# Editing a minibinder against a Pontibacter DUF2383 domain-containing protein

Target sequence: MNNSEKAVDVLQELNQFVNDRIEGYKHAASVTKDPAHASYYKDLINQSQNFSNEINSSISSMGGSTQNSTTAKGKIFRGWMDVKSSITGSDEEAVIKSNLTGEEWAQKAYNDALDHRGELPQNVVQMVEKQKQASLATCERLRQMKESAD

Starting binder, 74 residues: QSVKERVIRLVERFEKLLKRALKAEKGDKKEKKEFFAIAEEFLEELEELEKNEENREIVVMAITFIKKLMKLVQ

In silico complex, binder last:
Amino acid sequence: MNNSEKAVDVLQELNQFVNDRIEGYKHAASVTKDPAHASYYKDLINQSQNFSNEINSSISSMGGSTQNSTTAKGKIFRGWMDVKSSITGSDEEAVIKSNLTGEEWAQKAYNDALDHRGELPQNVVQMVEKQKQASLATCERLRQMKESAD
Amino acid sequence: QSVKERVIRLVERFEKLLKRALKAEKGDKKEKKEFFAIAEEFLEELEELEKNEENREIVVMAITFIKKLMKLVQ
């Protein structure tokens, strides 16, 4: 696989996890009972959509096919969360913990993409690092929210 | 302990193993064995709860989901 094909593969995989973020925060916004949390989740949906658009623009500029699928494990985990809430009920802490799991997967996906930095254009590396930092900030904010929901 | 109480405790155990199975590469025999053992125990308790619960529809949905998941992990 040449560098251009490798860079497209890396970004396509990363974008699946970014789309998992979109779906995760859509679900969180629909089930939360806290208006401030709902507002924050909407901001994260918009941020994640912008991130996906940036990734797809990079894929297109390298001659690759854009796509907005989610990961198989993300779909499974979201299905499990619905089953779990039906059995045990759901509360604000459970919603926040679910989003933290999703952000941890996104962090791994960003790091996995950066492991390939030598095969990525410099501007793509900078984009991925910027998105990674936003995800890190989100993780920290969610941890603080979880502590308050205690 | 009631069937409902056993099912609730199995939720946490199953979730931990599900997360590990989703993280693990295909072919991790130890993780698969543990996942299937807990999934089977969970199904057994859910099937018992189905017989005795007013929320039978929700329990059947959970059973269906877990069975589908066991096929995917296999």
């Amino acid at each position: 696989m040449n560098n251009s094909e490798k860079a497209v593969d890396v970004l396509q995989e990363l974008n699946q996890f970014v789309n998992d973020r979109i779906e995760g925060y859509k679900h969180a916004a629909s089930v939360t009972k806290d208006p401030a949390h709902a507002s924050y989740y909407k901001d994260l949906i918009n941020q994640s959509q912008n991130f996906s658009n940036e990734i797809n623009s990079s894929i297109s500029s390298m001659g690759g096919s854009t796509q907005n699928s989610t990961t198989a494990k993300g779909k499974i985990f979201r299905g499990w969360m619905d089953v779990k809430s039906s059995i045990t009920g759901s509360d604000e802490e459970a919603v926040i913990k679910s989003n933290l799991t999703g952000e941890e997967w996104a962090q791994k996906a960003y790091n996995d993409a950066l492991d390939h930095r030598g095969e990525l254009p410099q501007n793509v590396v900078q984009m991925v690092e910027k998105q990674k930092q936003a995800s890190l900030a989100t993780c920290e904010r969610l941890r603080q929210m979880k502590e308050s929901a205690d | 302990q009631s069937v409902k109480e056993r099912v609730i405790r199995l939720v946490e155990r199953f979730e931990k193993l599900l997360k590990r199975a989703l993280k693990a590469e295909k072919g991790d025999k130890k993780e698969k064995k543990e996942f299937f053992a807990i999934a089977e125990e969970f199904l057994e308790e859910l099937e018992e709860l189905e017989k005795n619960e007013e929320n039978r529809e929700i329990v059947v949905m959970a059973i269906t989901f877990i069975k589908k998941l066991m096929k995917l992990v296999q």

All structures here, and all verdicts on whether an edit strengthens, weakens or preserves binding, are computed rather than measured.

## 1. V11->L + L72->F

In the binder, V11 on helix 1 rests against target W80, K84, I87 and T88, while L72 on helix 3 has no steady partner. Does V11->L + L72->F hurt binding?

Yes, predicted binding suffers greatly, and the candidate cannot be placed reliably on the target. Both side chains grow, so crowding is plausible, but either edit could be responsible. The starting design remains the running best.

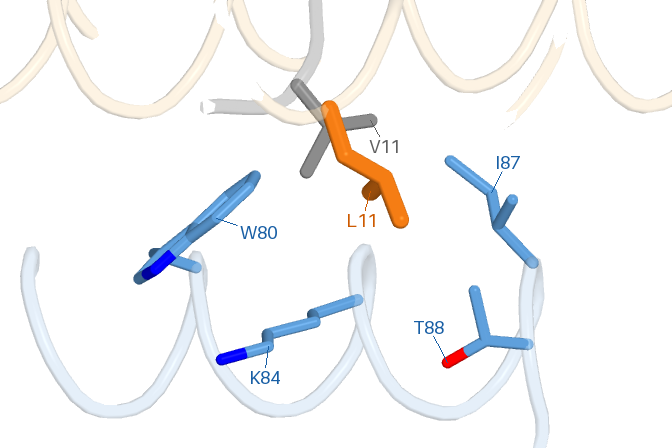
V11->L beside target W80, K84, I87 and T88, with the old side chain gray, the new one orange and target residues blue. Only one of the repeated predictions is pictured each time, with dashes for its possible hydrogen bonds; the text counts only contacts that most of the models share.

## 2. V11->I + L22->F

Binder V11 touches target W80, K84, I87 and T88; further along helix 1, L22 meets target K73 and I76. Is V11->I + L22->F affinity-enhancing, affinity-reducing or affinity-neutral?

Strongly affinity-enhancing, by prediction. I11 keeps target W80 and K84, while F22 lies against target K73, F77 and W105. A ring probably suits those aromatic neighbours, although its contribution cannot be separated from that of I11. Both edits enter the running best.

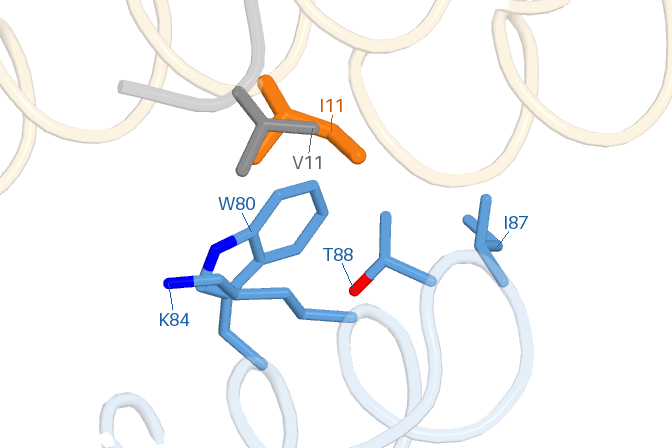
V11->I with target W80, K84, I87 and T88.

## 3. K68->I + L69->F

Binder K68 and L69, on helix 3, both touch target I76. Does K68->I + L69->F send binding up, down or leave it flat?

Far down, in the prediction. Both positions keep target I76, F69 adds target F77 and W80, and binder I8 and I58 gain target T88 and S86, respectively. These added contacts do not explain the decline. Neither edit is kept.

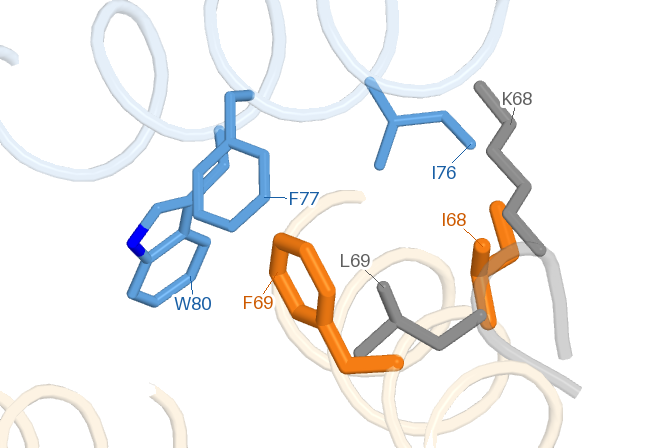
K68->I + L69->F with target I76, F77 and W80.

## 4. K26->E + L72->V

In the running best, K26 on helix 1 forms a salt bridge with target E13, and L72 touches target A72, K73 and I76. Does K26->E + L72->V hurt binding?

Yes, modelled binding is much weaker. E26 has no steady partner, and V72 reaches only target I76. Binder V7 and I11 gain target I87, but binder E15 loses its hydrogen bond to target W80, and F22 loses target F77. Charge reversal and a shorter side chain may both contribute. The pair is dropped.

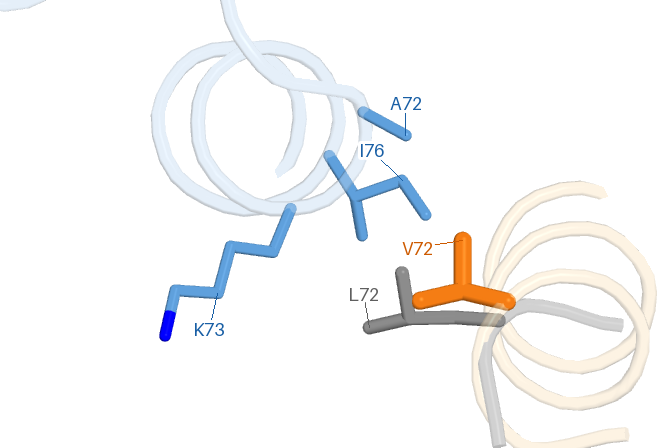
L72->V with target A72, K73 and I76.

## 5. E15->P + L18->D

On binder helix 1, E15 hydrogen-bonds to target W80 and forms a salt bridge with target K84, while L18 touches target F77. Does E15->P + L18->D enhance, reduce or preserve affinity?

It sharply reduces predicted affinity, and no dependable bound arrangement emerges. Proline cannot replace those polar contacts and tends to disrupt helices, while aspartate brings charge beside an aromatic ring. Either could account for the loss, and neither is kept.

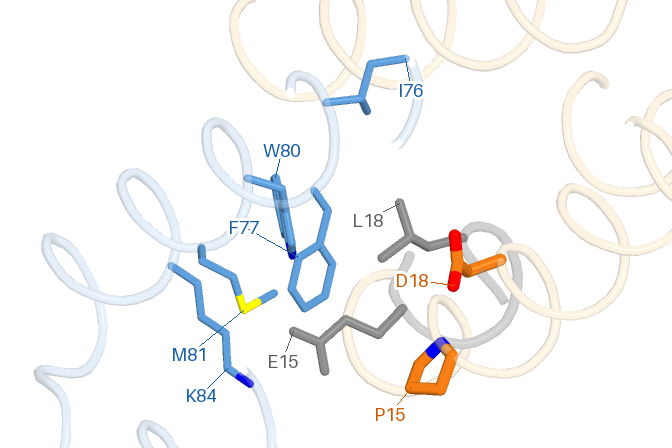
E15->P + L18->D laid onto the earlier design's pose, with target I76, F77, W80, M81 and K84.

## 6. F14->W + F22->N

Binder F14, on helix 1, sits against target W80, and binder F22 against target K73, F77 and W105. Up, down or flat: where does F14->W + F22->N take binding?

Steeply down, as computed, with the binder's placement left uncertain. Small, polar asparagine probably cannot cover the aromatic patch, and tryptophan may be too large at position 14. The running best stands.

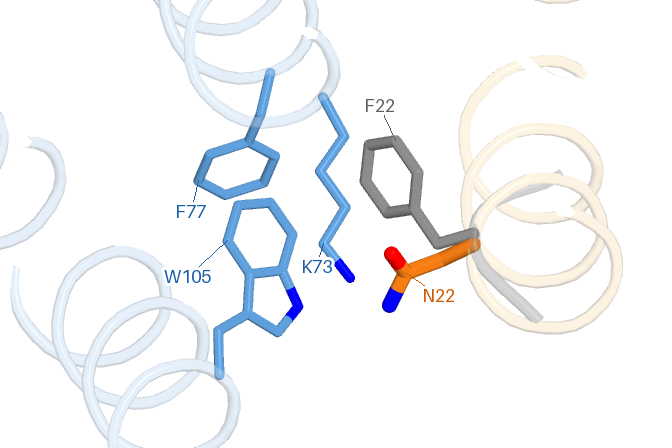
F22->N laid onto the earlier design's pose, with target K73, F77 and W105.

## 7. F14->Y

This candidate adds a hydroxyl to binder F14, whose ring touches target W80. Does F14->Y hurt binding?

No, predicted binding is essentially unchanged. Y14 still meets target W80, suggesting that the ring does the same job and the hydroxyl adds little. The running best keeps F14.

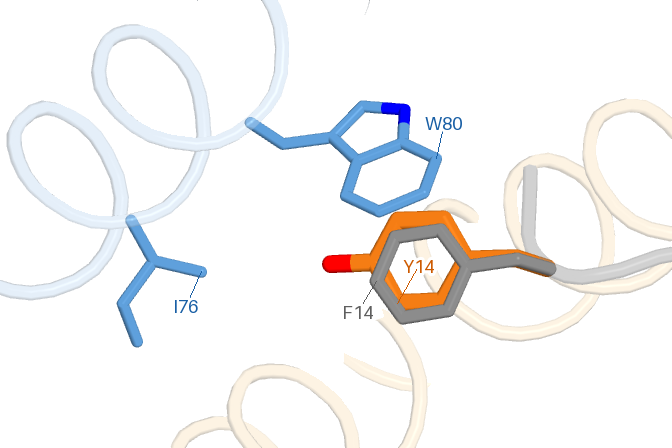
F14->Y with target I76 and W80.

## 8. I11->V + F65->Q

Binder I11 contacts target W80 and K84, while F65 on helix 3 covers target G79, W80 and V83. Is I11->V + F65->Q affinity-enhancing, affinity-reducing or affinity-neutral?

Heavily affinity-reducing, by prediction. V11 keeps its partners, but Q65 only grazes target I76 and W80. Binder V7 gains target I87, and F22 loses target F77. Removing a ring from the flat surface over a glycine is a likely cost, though the valine may matter too. Both edits are discarded.

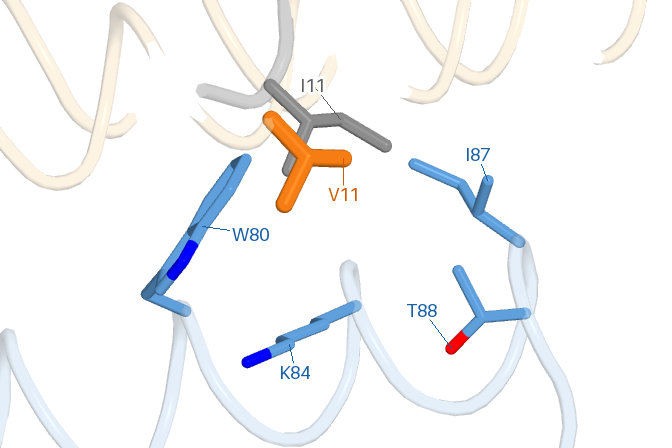
I11->V with target W80, K84, I87 and T88.

## 9. K68->Y

Binder K68 lies alongside target I76. Does binding go up, go down or stay flat with K68->Y?

Predicted binding goes far down, and the candidate finds no convincing position on the target. This single edit shows that position 68 matters in its own right. Lysine's slim, flexible chain or its charge may suit the spot better than a rigid ring. K68 stays.

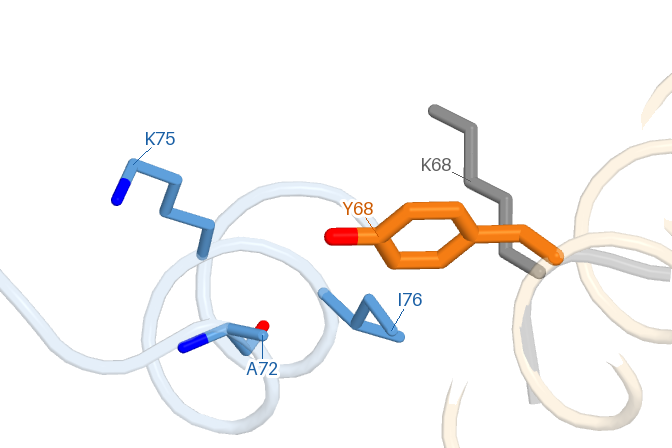
K68->Y laid onto the earlier design's pose, with target A72, K75 and I76.

## 10. F14->K + F22->L

Binder F14 touches target W80, and binder F22 meets target K73, F77 and W105. Does F14->K + F22->L hurt binding?

Yes, computed binding falls greatly, and the complex is too uncertain to assign contacts. Helix 1 gives up both rings and gains a charge where it may be costly to bury. The blame cannot be divided between the edits, and neither is carried forward.

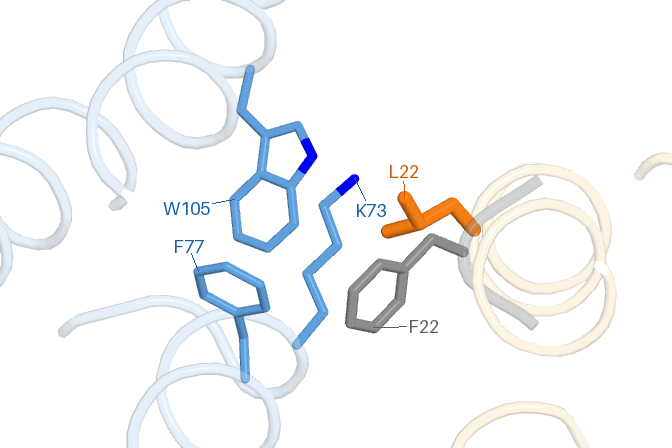
F22->L laid onto the earlier design's pose, with target K73, F77 and W105.

## 11. F14->I

Here a branched aliphatic side chain replaces the ring of binder F14, next to target W80. Does F14->I enhance, reduce or preserve affinity?

It roughly preserves predicted affinity. I14 still touches target W80, and binder L18 joins it there. Binder F65 trades target G79 and V83 for target I76, which binder K68 releases. Position 14 thus appears to need hydrophobic surface more than a ring. With no clear gain, F14 remains.

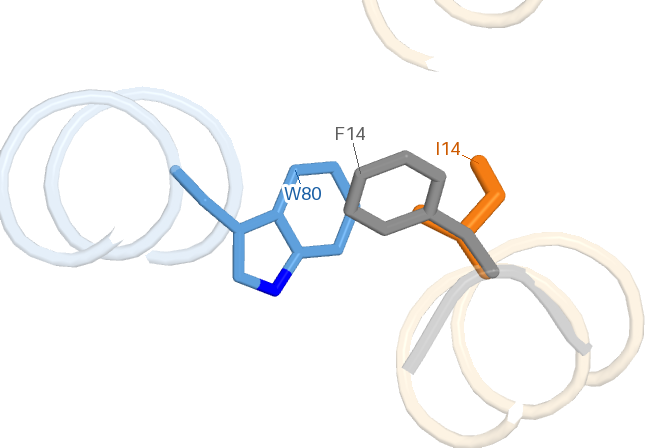
F14->I with target W80.

## 12. V7->I + F14->K

On binder helix 1, V7 just brushes target I87, while F14 leans on target W80. Up, down or flat: how does binding respond to V7->I + F14->K?

Far down, by prediction, with no reliable placement. Both candidates carrying K14 fare poorly while tyrosine and isoleucine are tolerated, which suggests that charge is unwelcome here. The lysine comes with another edit each time, so this remains an inference. The running best is unchanged.

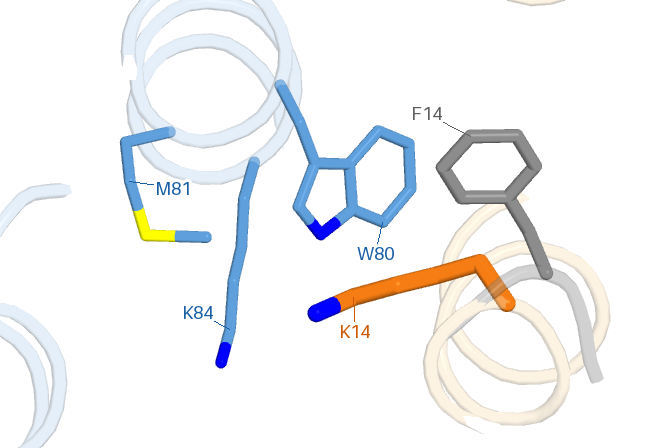
F14->K with target W80, M81 and K84.

## 13. F22->L + F65->M

Binder F22 contacts target K73, F77 and W105, and binder F65 contacts target G79, W80 and V83. Does F22->L + F65->M hurt binding?

Yes, modelled binding weakens a great deal. L22 misses target F77 and M65 misses target V83, although binder I11 picks up target I87. Both replacements are hydrophobic, so the breadth of a ring probably matters at one or both positions. The phenylalanines stay.

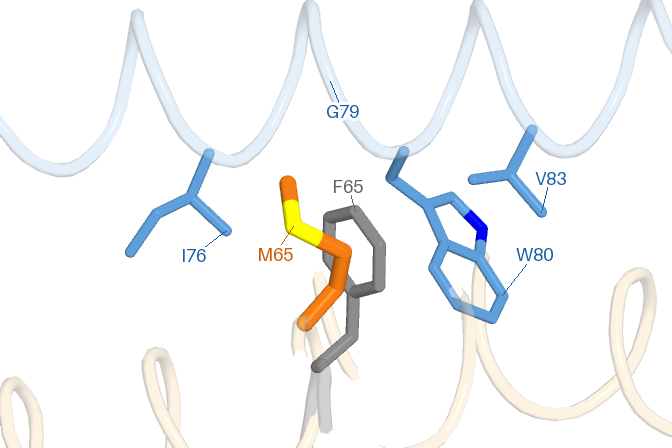
F65->M with target I76, G79, W80 and V83.

## 14. K26->Y + L72->D

Binder K26 pairs with the opposite charge of target E13, and binder L72 rests on target A72, K73 and I76. Is K26->Y + L72->D affinity-enhancing, affinity-reducing or affinity-neutral?

Strongly affinity-reducing, as computed, and no trustworthy complex results. Tyrosine cannot form the salt bridge, and aspartate probably suits the largely nonpolar patch poorly. As in candidate 4, these positions change together, so their separate importance is unresolved. Neither edit is kept.

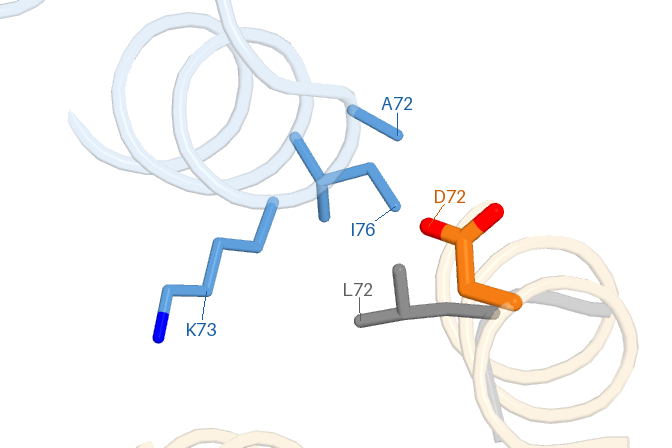
L72->D laid onto the earlier design's pose, with target A72, K73 and I76.

## 15. F22->V + K68->F

Binder F22 sits among target K73, F77 and W105, while binder K68 touches target I76. Does F22->V + K68->F move binding up, down or not at all?

Sharply down, in the prediction, leaving the bound position unclear. Valine is probably too short to span the aromatic patch, and a ring at position 68 echoes the unfavourable tyrosine of candidate 9. The running best holds.

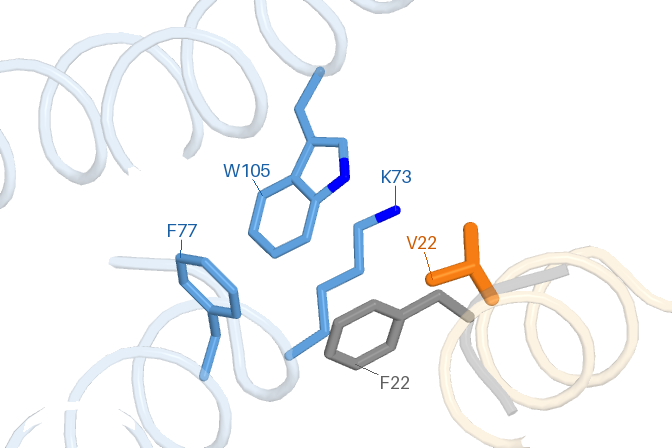
F22->V laid onto the earlier design's pose, with target K73, F77 and W105.

## 16. E15->D + M61->Q

Binder E15 hydrogen-bonds to target W80 and lies against target K84, forming a salt bridge. Binder M61, on helix 3, touches target V83. Does E15->D + M61->Q hurt binding?

No, it helps predicted binding. D15 and Q61 preserve those contacts, while binder I58 gains target W80 and binder F65 gains target I76. The shorter acid may let the helices settle closer, but the glutamine could equally contribute. Both edits join the running best.

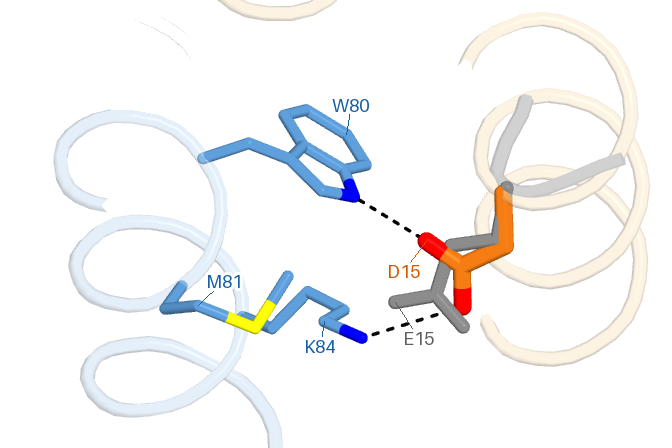
E15->D with target W80, M81 and K84.

## 17. L18->Q

Binder L18, on helix 1, lies against target F77. Does L18->Q enhance, reduce or preserve affinity?

It enhances predicted affinity. Q18 still touches target F77, so the contacts alone do not explain the gain. Perhaps glutamine's methylene groups meet the ring while its neutral amide faces water, which the shorter, charged aspartate of candidate 5 would manage less well. The edit is carried forward.

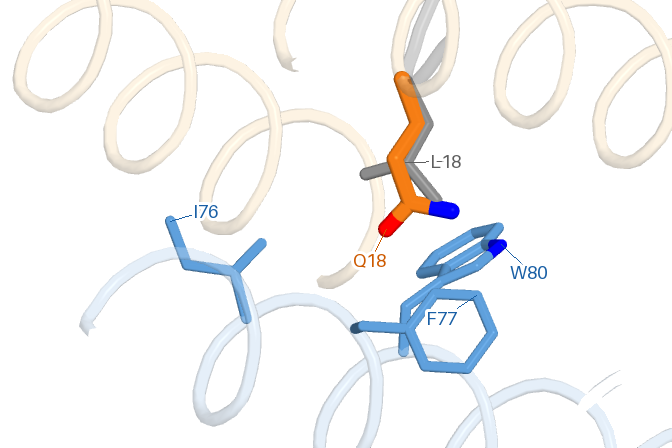
L18->Q with target I76, F77 and W80.

## 18. D15->I

Binder D15 makes a hydrogen bond to target W80 and a salt bridge to target K84. Up, down or flat: what does D15->I do to binding?

Far down, by prediction, and the binder can no longer be positioned with confidence. Isoleucine's side chain can make neither polar interaction, so this single edit points to the carboxylate as an anchor. D15 is retained.

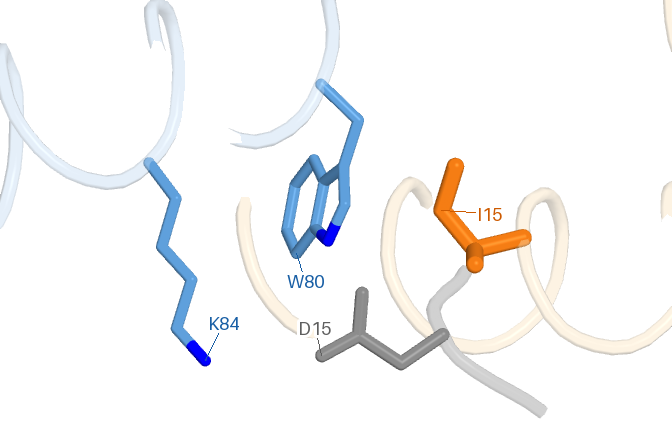
D15->I with target W80 and K84.

## The resulting design

The overall best is candidate 17, carrying V11->I + E15->D + L18->Q + L22->F + M61->Q. Its predicted binding is far better than that of the starting design, and its interface is modelled with confidence.

Final sequence: QSVKERVIRLIERFDKLQKRAFKAEKGDKKEKKEFFAIAEEFLEELEELEKNEENREIVVQAITFIKKLMKLVQ

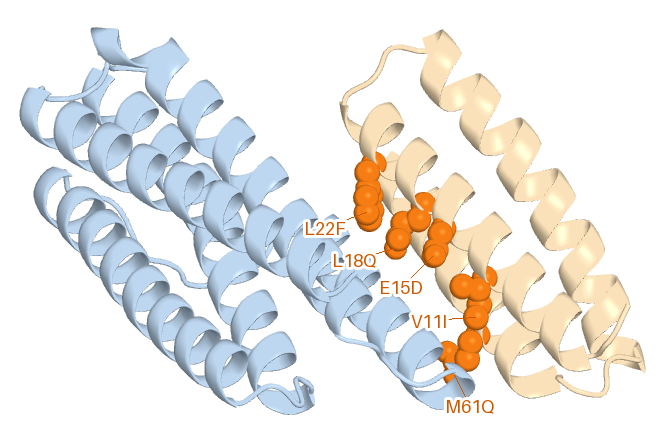
The whole final complex, with the target pale blue, the binder pale orange and side chains that differ from the start as orange spheres.

## What this target wants from a binder

The predictions favour binder helices 1 and 3 lying across a helical, largely hydrophobic target surface around W80. On helix 1, they favour an acid at position 15 to engage target W80 and K84. Glutamate and aspartate both make these links, and the best design uses aspartate. Phenylalanine is preferred at binder position 22, against target K73, F77 and W105. Binder position 14 accepts phenylalanine, tyrosine or isoleucine beside target W80, and glutamine improves on leucine at position 18, beside target F77.

On helix 3, the predictions favour keeping F65 over target I76, G79, W80 and V83, with binder K68, L69 and L72 gathered around target I76. Binder I58 and A62 add nonpolar contact with target W80. Binder I11, by target K84, and Q61, by target V83, each arrive in a favourable pair, so their individual value is unknown.

The clearest things to avoid, each shown by a single edit, are isoleucine in place of the acid at binder position 15 and tyrosine at 68. Paired edits also argue against smaller side chains at 22, 65 or 72, lysine at 14, proline at 15, and aspartate at 18. Replacing binder K26 fares poorly too, though only alongside edits at 72. Overall, the predictions favour side chains matched to each patch in shape and polarity over simply adding hydrophobic bulk.